# Swapping residues in an antibody Fv against a DUF1330 protein

The target was a DUF1330 domain-containing protein from Burkholderiaceae.

Target sequence: MSAYVVAEVEVKDRAAYESYLPIAAEALKIYGGKFIARGGVAEALEGEPAKPRVVIIEFASAEQARRWHSSPEYAPGLKMRQAAADARLLLVDGL

Starting Fv, with each chain numbered sequentially: VH: QVQLVESGGGVVQPGGSLRLSCAASGFTFSKSSMHWVRQVPGKGLEWVAIIGPHGDAKYYADSVQGRFTISRDNSKKTLFLRMNSLRAEDTAVYYCAKLISAGLGFDYWGQGTLVTVSS VL: DIQMTQSPSTLSASVGDRVTITCRASQGVDLFLAWYQQKPGKAPKLLIYKIDTLQSGVPSRFSGSGSGTEFTLTITSLQPEDFATYYCQQGLDPYTFGQGTKVEIK

This is the structural model for those sequences.
Amino acid sequence: MSAYVVAEVEVKDRAAYESYLPIAAEALKIYGGKFIARGGVAEALEGEPAKPRVVIIEFASAEQARRWHSSPEYAPGLKMRQAAADARLLLVDGL
Amino acid sequence: QVQLVESGGGVVQPGGSLRLSCAASGFTFSKSSMHWVRQVPGKGLEWVAIIGPHGDAKYYADSVQGRFTISRDNSKKTLFLRMNSLRAEDTAVYYCAKLISAGLGFDYWGQGTLVTVSS
Amino acid sequence: DIQMTQSPSTLSASVGDRVTITCRASQGVDLFLAWYQQKPGKAPKLLIYKIDTLQSGVPSRFSGSGSGTEFTLTITSLQPEDFATYYCQQGLDPYTFGQGTKVEIK
């Protein structure tokens, strides 16, 4: 069953965040993640707006998404993102 | 310095199998993701597969999914590509390659090994 | 997969000329754009990554520019050793190369 990582990001340090992106993208490919939304316009239809940057990543399974997030390949990028931005990451089961 | 040396290419019939090897030196192999990239004469470069540093995480181009298997032996600093159910369109020079560590480009390539699939 | 289209396919030039090669992506690739040089019988050589970052050991006559979906490799004064085929490559989804631009002696 597919699974989705939904990330809401408020970038605080743009240069640091851009240095993170290549590391994140490589780790993602290794674990089979595919962008299905990446920082496009995100409109609040109801409730409080999301953080300015919204990313949705599809994985073949929730297990694969967890492997990605906790992976040694992603770990340096995780630290860089946390220093450069405020973020919320949700793992959502697909159907 | 970084060196990548492929071997195992040759001529094989359609439906056949072949295993390529890539000997690596000059860097910490066990900390690097590794790739196969092929070049079909007249058609240019095509990325084939990636394997993570620990050998568990793998990803393949659609054109080879289900037929090719990437693997590695970190103790021998060797990358492998096992190719099954070979087709004429798999004829290419196969390179092993390494990305620049924080980057987006393949900064080291082997010299390549030729695989020819013909009847 | 993001498709990469180069133009021109072949380019005739003389030593000393300014050469421009264009690469177009089917969708935005952020900073995930690289350029390679390849000579017959040799593996590709990385020239530029992250759109405009020159790889170590690459002469300063090479430069990259662009953003979004349009990218350019420029050689400001073509040298005899620059006659080769050039490829662009995106690394966002997953890795795809342009079809190549052959730079030939006029």

All structures and outcomes here were computed rather than measured, with each effect drawn from a comparison of predicted interfaces.

## CDR-L1 and its partner loops

Introducing light Leu31Phe into the binder greatly raised its predicted affinity for the target. The leucine in CDR-L1 had rested against target Pro22 alone, whereas the phenylalanine also reached Glu18 and Leu21 on the same helix. A broad, flat ring probably covered more of the nonpolar surface there, which includes the carbon stem of the glutamate. This design became the parent sequence, the base for further swaps.

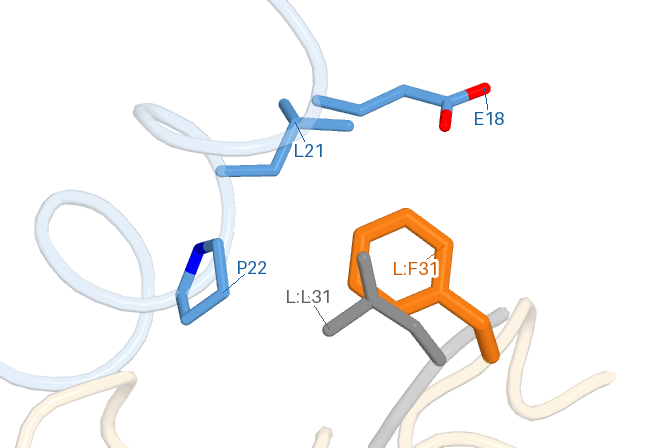
Light Leu31Phe is shown with the old side chain in gray, the new one in orange, and target Glu18, Leu21 and Pro22 in blue. These views use one predicted model apiece and draw its polar contacts as dashes; the text counts only contacts that most of the models share.

Compared with the parent sequence, the binder carrying heavy Gly52Ser, light Phe31Asp and light Leu92Ser showed a large loss of predicted affinity. In the parent, heavy Gly52 had grazed target Ile30 and Glu73, light Phe31 had covered its helical patch, and light Leu92 had lain against target Phe35 and Arg38. The variant could not be placed reliably, so its contacts were unknown. Trading two hydrophobic side chains for small polar ones was a plausible cause, but no single swap could be blamed, and none was kept.

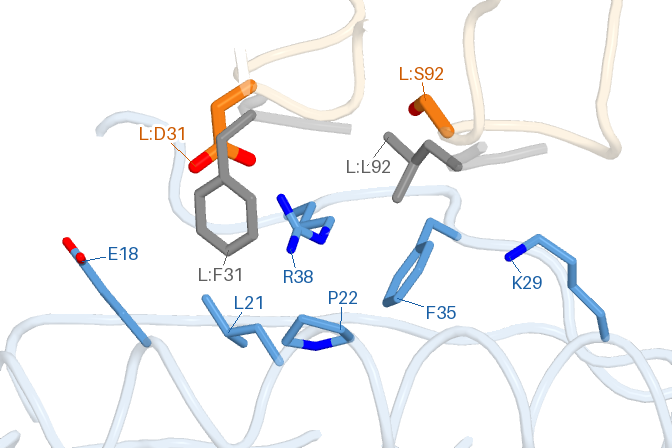
Light Phe31Asp and Leu92Ser are laid onto the earlier design's pose, beside target Glu18, Leu21, Pro22, Lys29, Phe35 and Arg38.

In the predictions, the heavy Lys58Ser variant looked like a better binder than the parent sequence. Both lysine and serine at this CDR-H2 position only brushed target Ile30. Nearby, heavy Ala57 lost its packing against that isoleucine, and heavy Asp56 came close to the like charge of target Glu73. Neither shift would normally help, so the contacts did not explain the gain. The serine was carried forward.

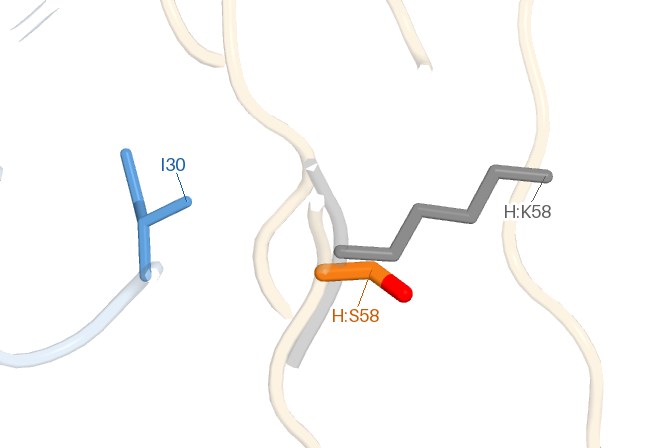
Heavy Lys58Ser is shown next to target Ile30.

Set against the updated parent sequence, the light Phe32Met design was predicted to bind far worse. Phenylalanine had sat against target Leu21, Pro22 and Ala25, while methionine kept Leu21 and Ala25 but let go of Pro22. Aromatic rings often stack well on proline, and a slim, flexible chain was probably a poor match for this surface despite being hydrophobic. The phenylalanine stayed.

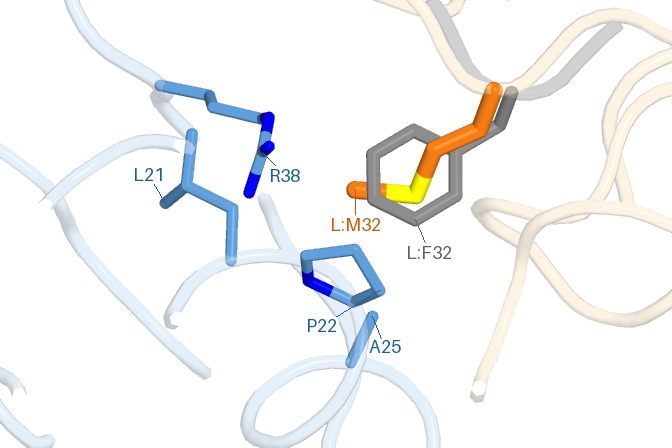
Light Phe32Met is shown with target Leu21, Pro22, Ala25 and Arg38.

## CDR-H2 and the CDR3 loops

With heavy Pro53Lys, the modelled association with the target seemed to hold. Proline had leaned on target Glu73. Lysine lay against both Pro72 and Glu73, hydrogen bonded to the backbone of Pro72, and used its own backbone to bond with Glu73. Heavy Asp56 also no longer sat close to that glutamate. The cost of ordering a flexible side chain and stripping water from polar groups may have offset the new contacts, and the swap was not adopted from this design.

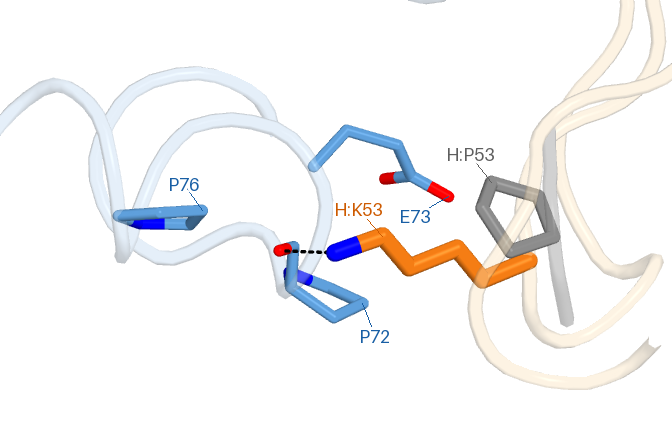
Heavy Pro53Lys is shown with target Pro72, Glu73 and Pro76.

Heavy Leu104Ile came out as probably indistinguishable from the parent sequence in predicted binding. Either isomer in CDR-H3 packed against target Pro22, and heavy Leu99 picked up a contact with target Glu26 that brought no evident benefit. The site apparently tolerated a different branch point in an aliphatic side chain of the same size. Leucine was retained.

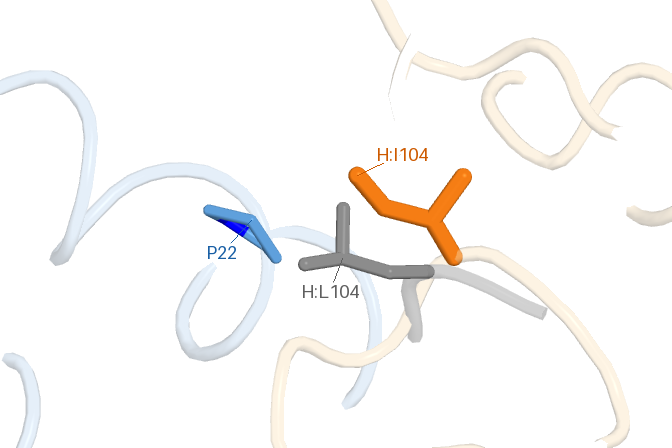
Heavy Leu104Ile is shown beside target Pro22.

Putting light Gly91Asp into the binder lowered its computed affinity. The backbone of this CDR-L3 residue hydrogen bonded to target Lys29 both before and after, so the contacts offered no direct explanation. An acid near a lysine might sound attractive, but no salt bridge appeared. Glycine may have suited the loop's shape, or the carboxylate may have lost water without finding a partner. The swap was dropped.

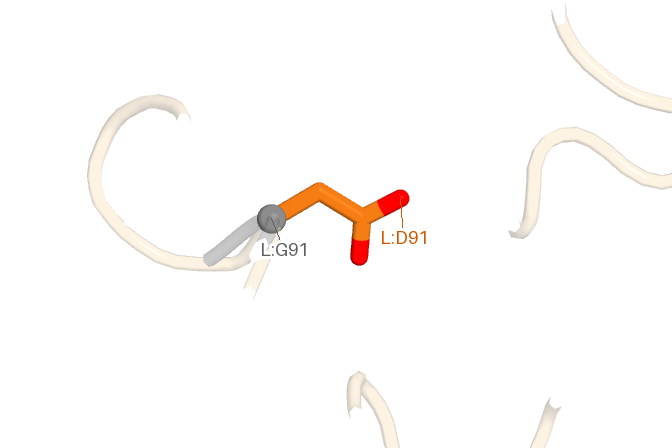
Light Gly91Asp is shown with no target residue near enough to be drawn.

## Around the target helix at Pro22

Relative to the parent sequence, the design with heavy Ala102Pro, light Phe31Leu and light Pro94Ser showed a steep drop in expected affinity. Beforehand, heavy Ala102 had touched target Pro22 and Ile23, light Phe31 had spanned target Glu18, Leu21 and Pro22, and light Pro94 had rested on target Lys29. No trustworthy binding arrangement emerged for the variant. Adding a proline to one loop and removing one from another could have reshaped both, on top of the loss of the aromatic ring. This design could not separate those effects and was discarded.

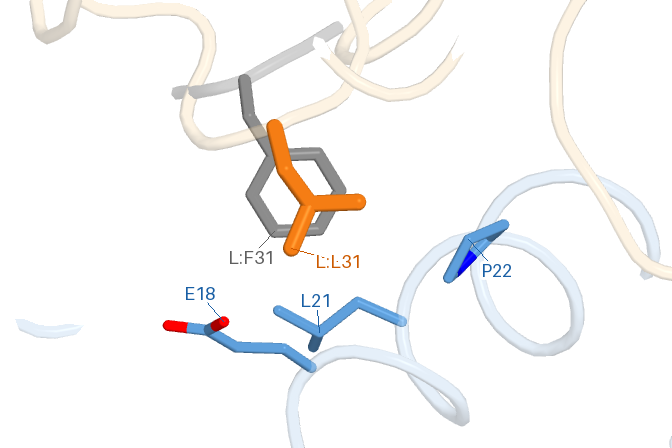
Light Phe31Leu is shown with target Glu18, Leu21 and Pro22.

As modelled, the light Phe32Tyr variant looked like a much worse binder than the parent sequence. Tyrosine preserved the packing against target Leu21, Pro22 and Ala25 and even added a hydrogen bond to the backbone of Leu21, although light Asp30 stopped packing against target Arg38. Those changes hardly accounted for so large a loss. Together with the methionine result, they suggested a site closely fitted to phenylalanine, where even an added hydroxyl was costly to accommodate. The parent was left unchanged.

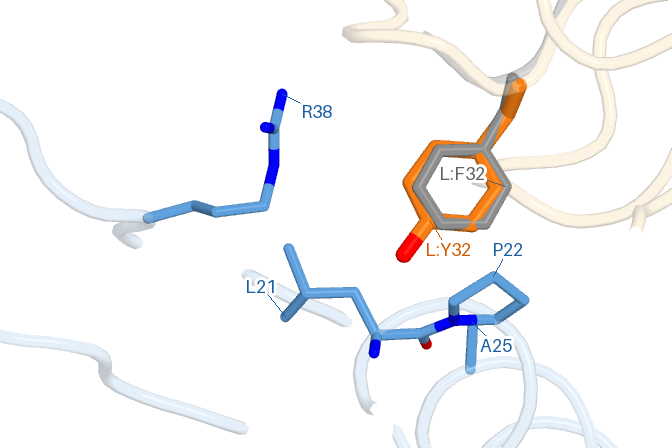
Light Phe32Tyr is shown among target Leu21, Pro22, Ala25 and Arg38.

When heavy Ala102Met was weighed against the parent sequence, its predicted binding was judged about equal. Alanine had contacted target Pro22 and Ile23, and the longer methionine contacted Ser19 and Ile23 instead. It seemed to exchange one piece of the helix for another with no net benefit, so the swap was not taken up.

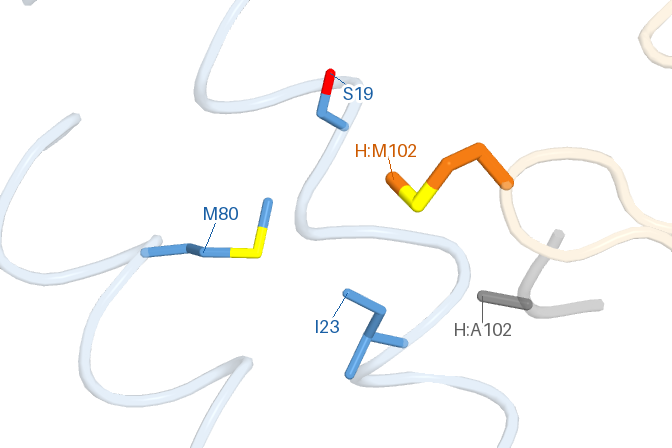
Heavy Ala102Met is shown with the old binder laid onto the new pose, beside target Ser19, Ile23 and Met80.

## Along CDR-H2

With heavy Tyr59Val, the computed association with the target seemed to deteriorate. Tyrosine had stretched across target Lys29, Ile30 and Gly32, where the helix ends in a loop, and had hydrogen bonded to Lys34. Valine kept only Ile30, presumably because it could not cover the same surface. A new hydrogen bond from light Tyr95 to target Lys29 did not make up the difference, and the swap was rejected.

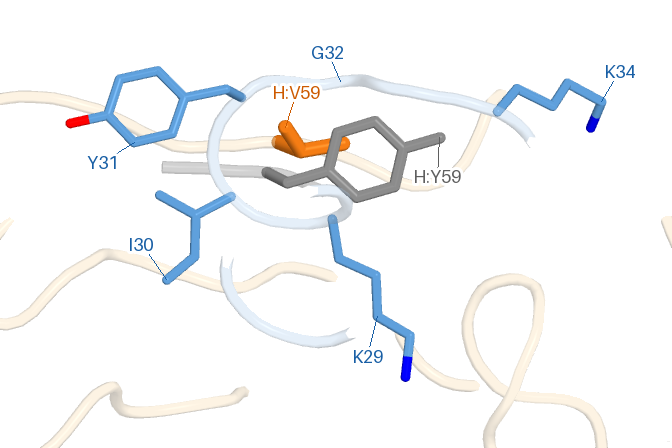
Heavy Tyr59Val is shown with target Lys29, Ile30, Tyr31, Gly32 and Lys34.

The combination of heavy His54Phe, Asp56Arg and Ala102His was flagged in the predictions as probably looser than the parent sequence. Heavy Phe54 added target Glu73 to the Pro72 contact that histidine had made. Heavy Arg56 removed the like-charge pairing with Glu73, but it gave up the aspartate's backbone hydrogen bond to target Arg67 and only skimmed Arg67 and Pro72. Heavy His102 held target Ile23 but lost Pro22, and light Asp30 lost its packing against target Arg38. The losses may have outweighed the relief of charge repulsion, though the share of each swap was unknown. None was carried forward.

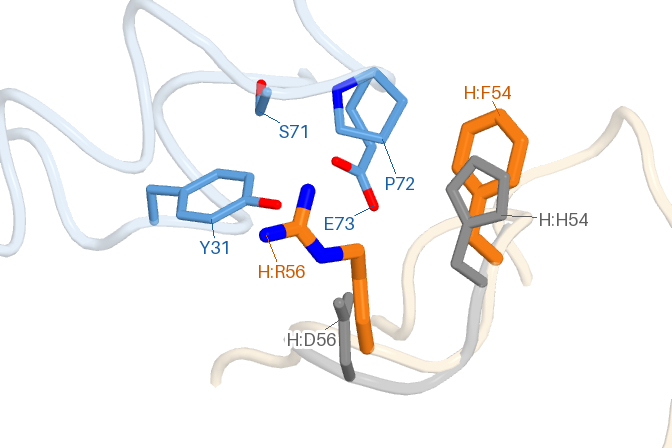
Heavy Asp56Arg and His54Phe are shown with target Tyr31, Ser71, Pro72 and Glu73.

Introducing heavy Tyr59Lys reduced the binder's predicted affinity. Lysine still lay along target Lys29 and Ile30, but the tyrosine's contact with Gly32 and its hydrogen bond to Lys34 were gone. Valine had lost those same interactions, which suggested that the position needed the reach of the ring and its polar tip. A positive charge near target lysines may have added to the cost here. Tyrosine remained in place.

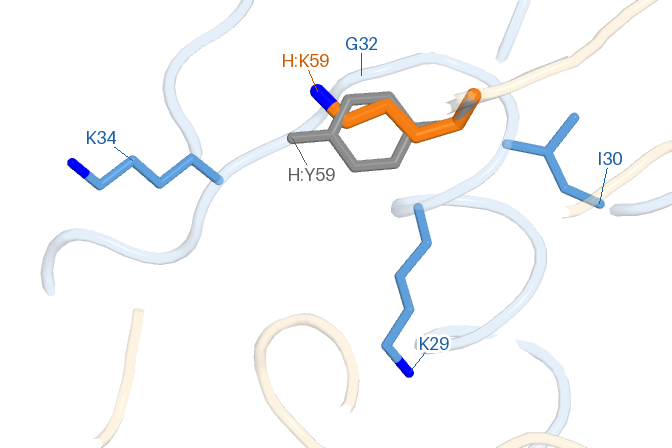
Heavy Tyr59Lys is shown with target Lys29, Ile30, Gly32 and Lys34.

## CDR-L1 and the heavy chain loops

In comparison with the parent sequence, the binder carrying light Phe31Leu alone showed a loss of modelled affinity. Where phenylalanine had covered target Glu18, Leu21 and Pro22, leucine made only a glancing contact with Glu18. This reversal supported the value of the ring, which was kept. The loss was smaller than when the same swap came with heavy Ala102Pro and light Pro94Ser, implying that one or both of those had done further harm.

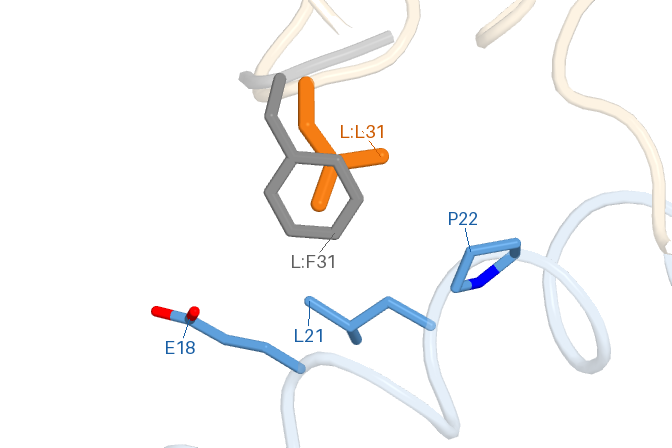
Light Phe31Leu is shown beside target Glu18, Leu21 and Pro22.

The design combining heavy Pro53Lys, Ile100Ala and Ala102Ser looked, by prediction, like a better binder than the parent sequence. Where proline had touched only target Glu73, heavy Lys53 again packed and hydrogen bonded with Pro72 and Glu73. Heavy position 100 had no consistent target contact with either residue, and heavy Ser102 only grazed target Pro22 and Ile23, against which alanine had packed.

Elsewhere, heavy His35 replaced heavy Ser33 as a hydrogen bond partner of target Glu26, and heavy Leu99 packed against that glutamate. Light Lys50 formed a salt bridge with target Glu18, and heavy Asp56 was no longer close to target Glu73. Since the lysine alone had been neutral, the gain seemed to need at least one of the CDR-H3 swaps, perhaps because the loop settled differently against the helix. All three swaps entered the parent sequence.

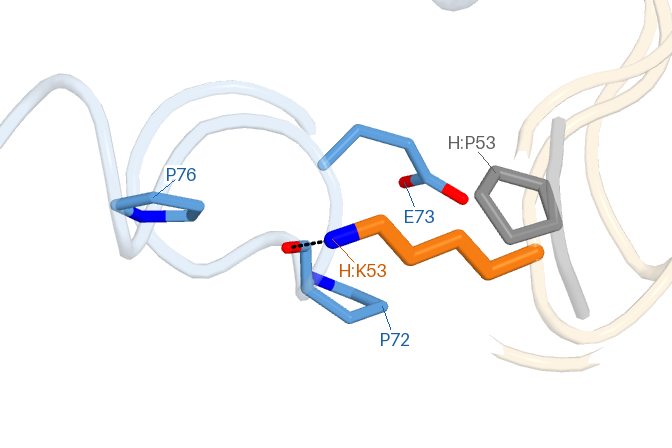
Heavy Pro53Lys is shown next to target Pro72, Glu73 and Pro76.

Assessed against this new parent sequence, heavy Leu104Phe was judged worse in predicted binding. Phenylalanine touched target Pro22 just as leucine had, but light Phe31 lost its own contact with that proline. Isoleucine had been tolerated here, so the likely problem was bulk, with the new ring crowding a surface shared by both chains. The swap was not kept.

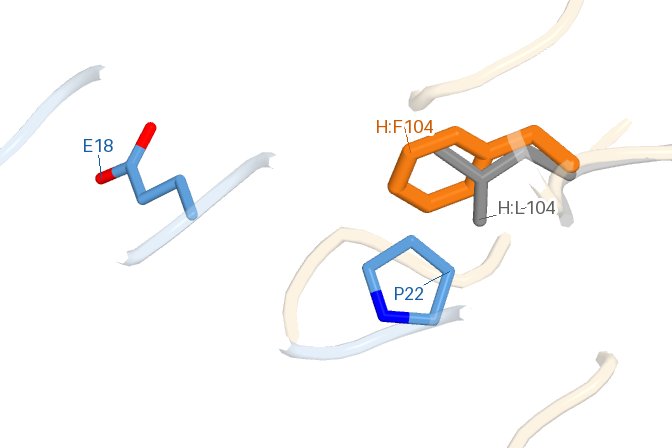
Heavy Leu104Phe is shown with target Glu18 and Pro22.

## The interface as a whole

The best design overall carried light Leu31Phe together with heavy Pro53Lys, Lys58Ser, Ile100Ala and Ala102Ser. It was predicted to bind far better than the starting Fv, and its interface was modelled with confidence.

Final sequence: VH: QVQLVESGGGVVQPGGSLRLSCAASGFTFSKSSMHWVRQVPGKGLEWVAIIGKHGDASYYADSVQGRFTISRDNSKKTLFLRMNSLRAEDTAVYYCAKLASSGLGFDYWGQGTLVTVSS VL: DIQMTQSPSTLSASVGDRVTITCRASQGVDFFLAWYQQKPGKAPKLLIYKIDTLQSGVPSRFSGSGSGTEFTLTITSLQPEDFATYYCQQGLDPYTFGQGTKVEIK

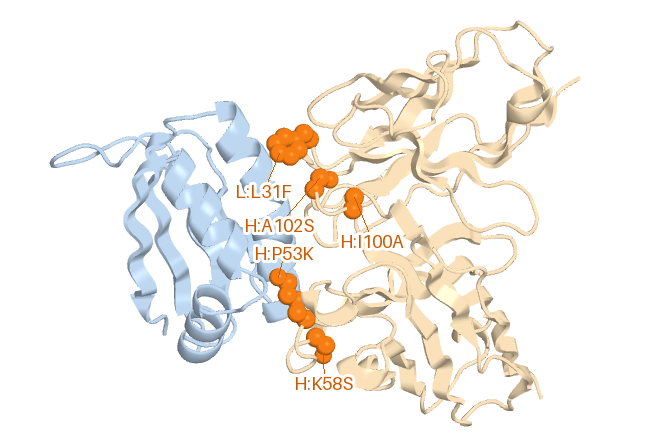
The whole final complex is shown with the target in pale blue, the binder in pale orange, and the side chains that differ from the start as orange spheres.

Above all, the predictions favored phenylalanine at light positions 31 and 32, covering the target helix from Glu18 to Ala25, with a medium aliphatic side chain at heavy 104 sharing target Pro22. At the end of that helix they favored tyrosine at heavy 59, reaching from target Lys29 to Lys34, and glycine over aspartate at light 91. Serine was preferred to lysine at heavy 58 for no visible reason, while heavy Lys53, Ala100 and Ser102 were supported only as a set.

Charged and polar partners surrounded this packing in the final model. Light Asp30, Lys50 and Asp93 paired with target Arg38, Glu18 and Lys34, respectively, and heavy His35 bonded to target Glu26, although no swap tested these positions.

The predictions argued against leucine at light 31, methionine or tyrosine at light 32, valine or lysine at heavy 59, and a bulky ring at heavy 104. An extra hydrogen bond was no guarantee of better predicted binding, and the favored designs kept their well-fitted aromatic contacts intact and uncrowded.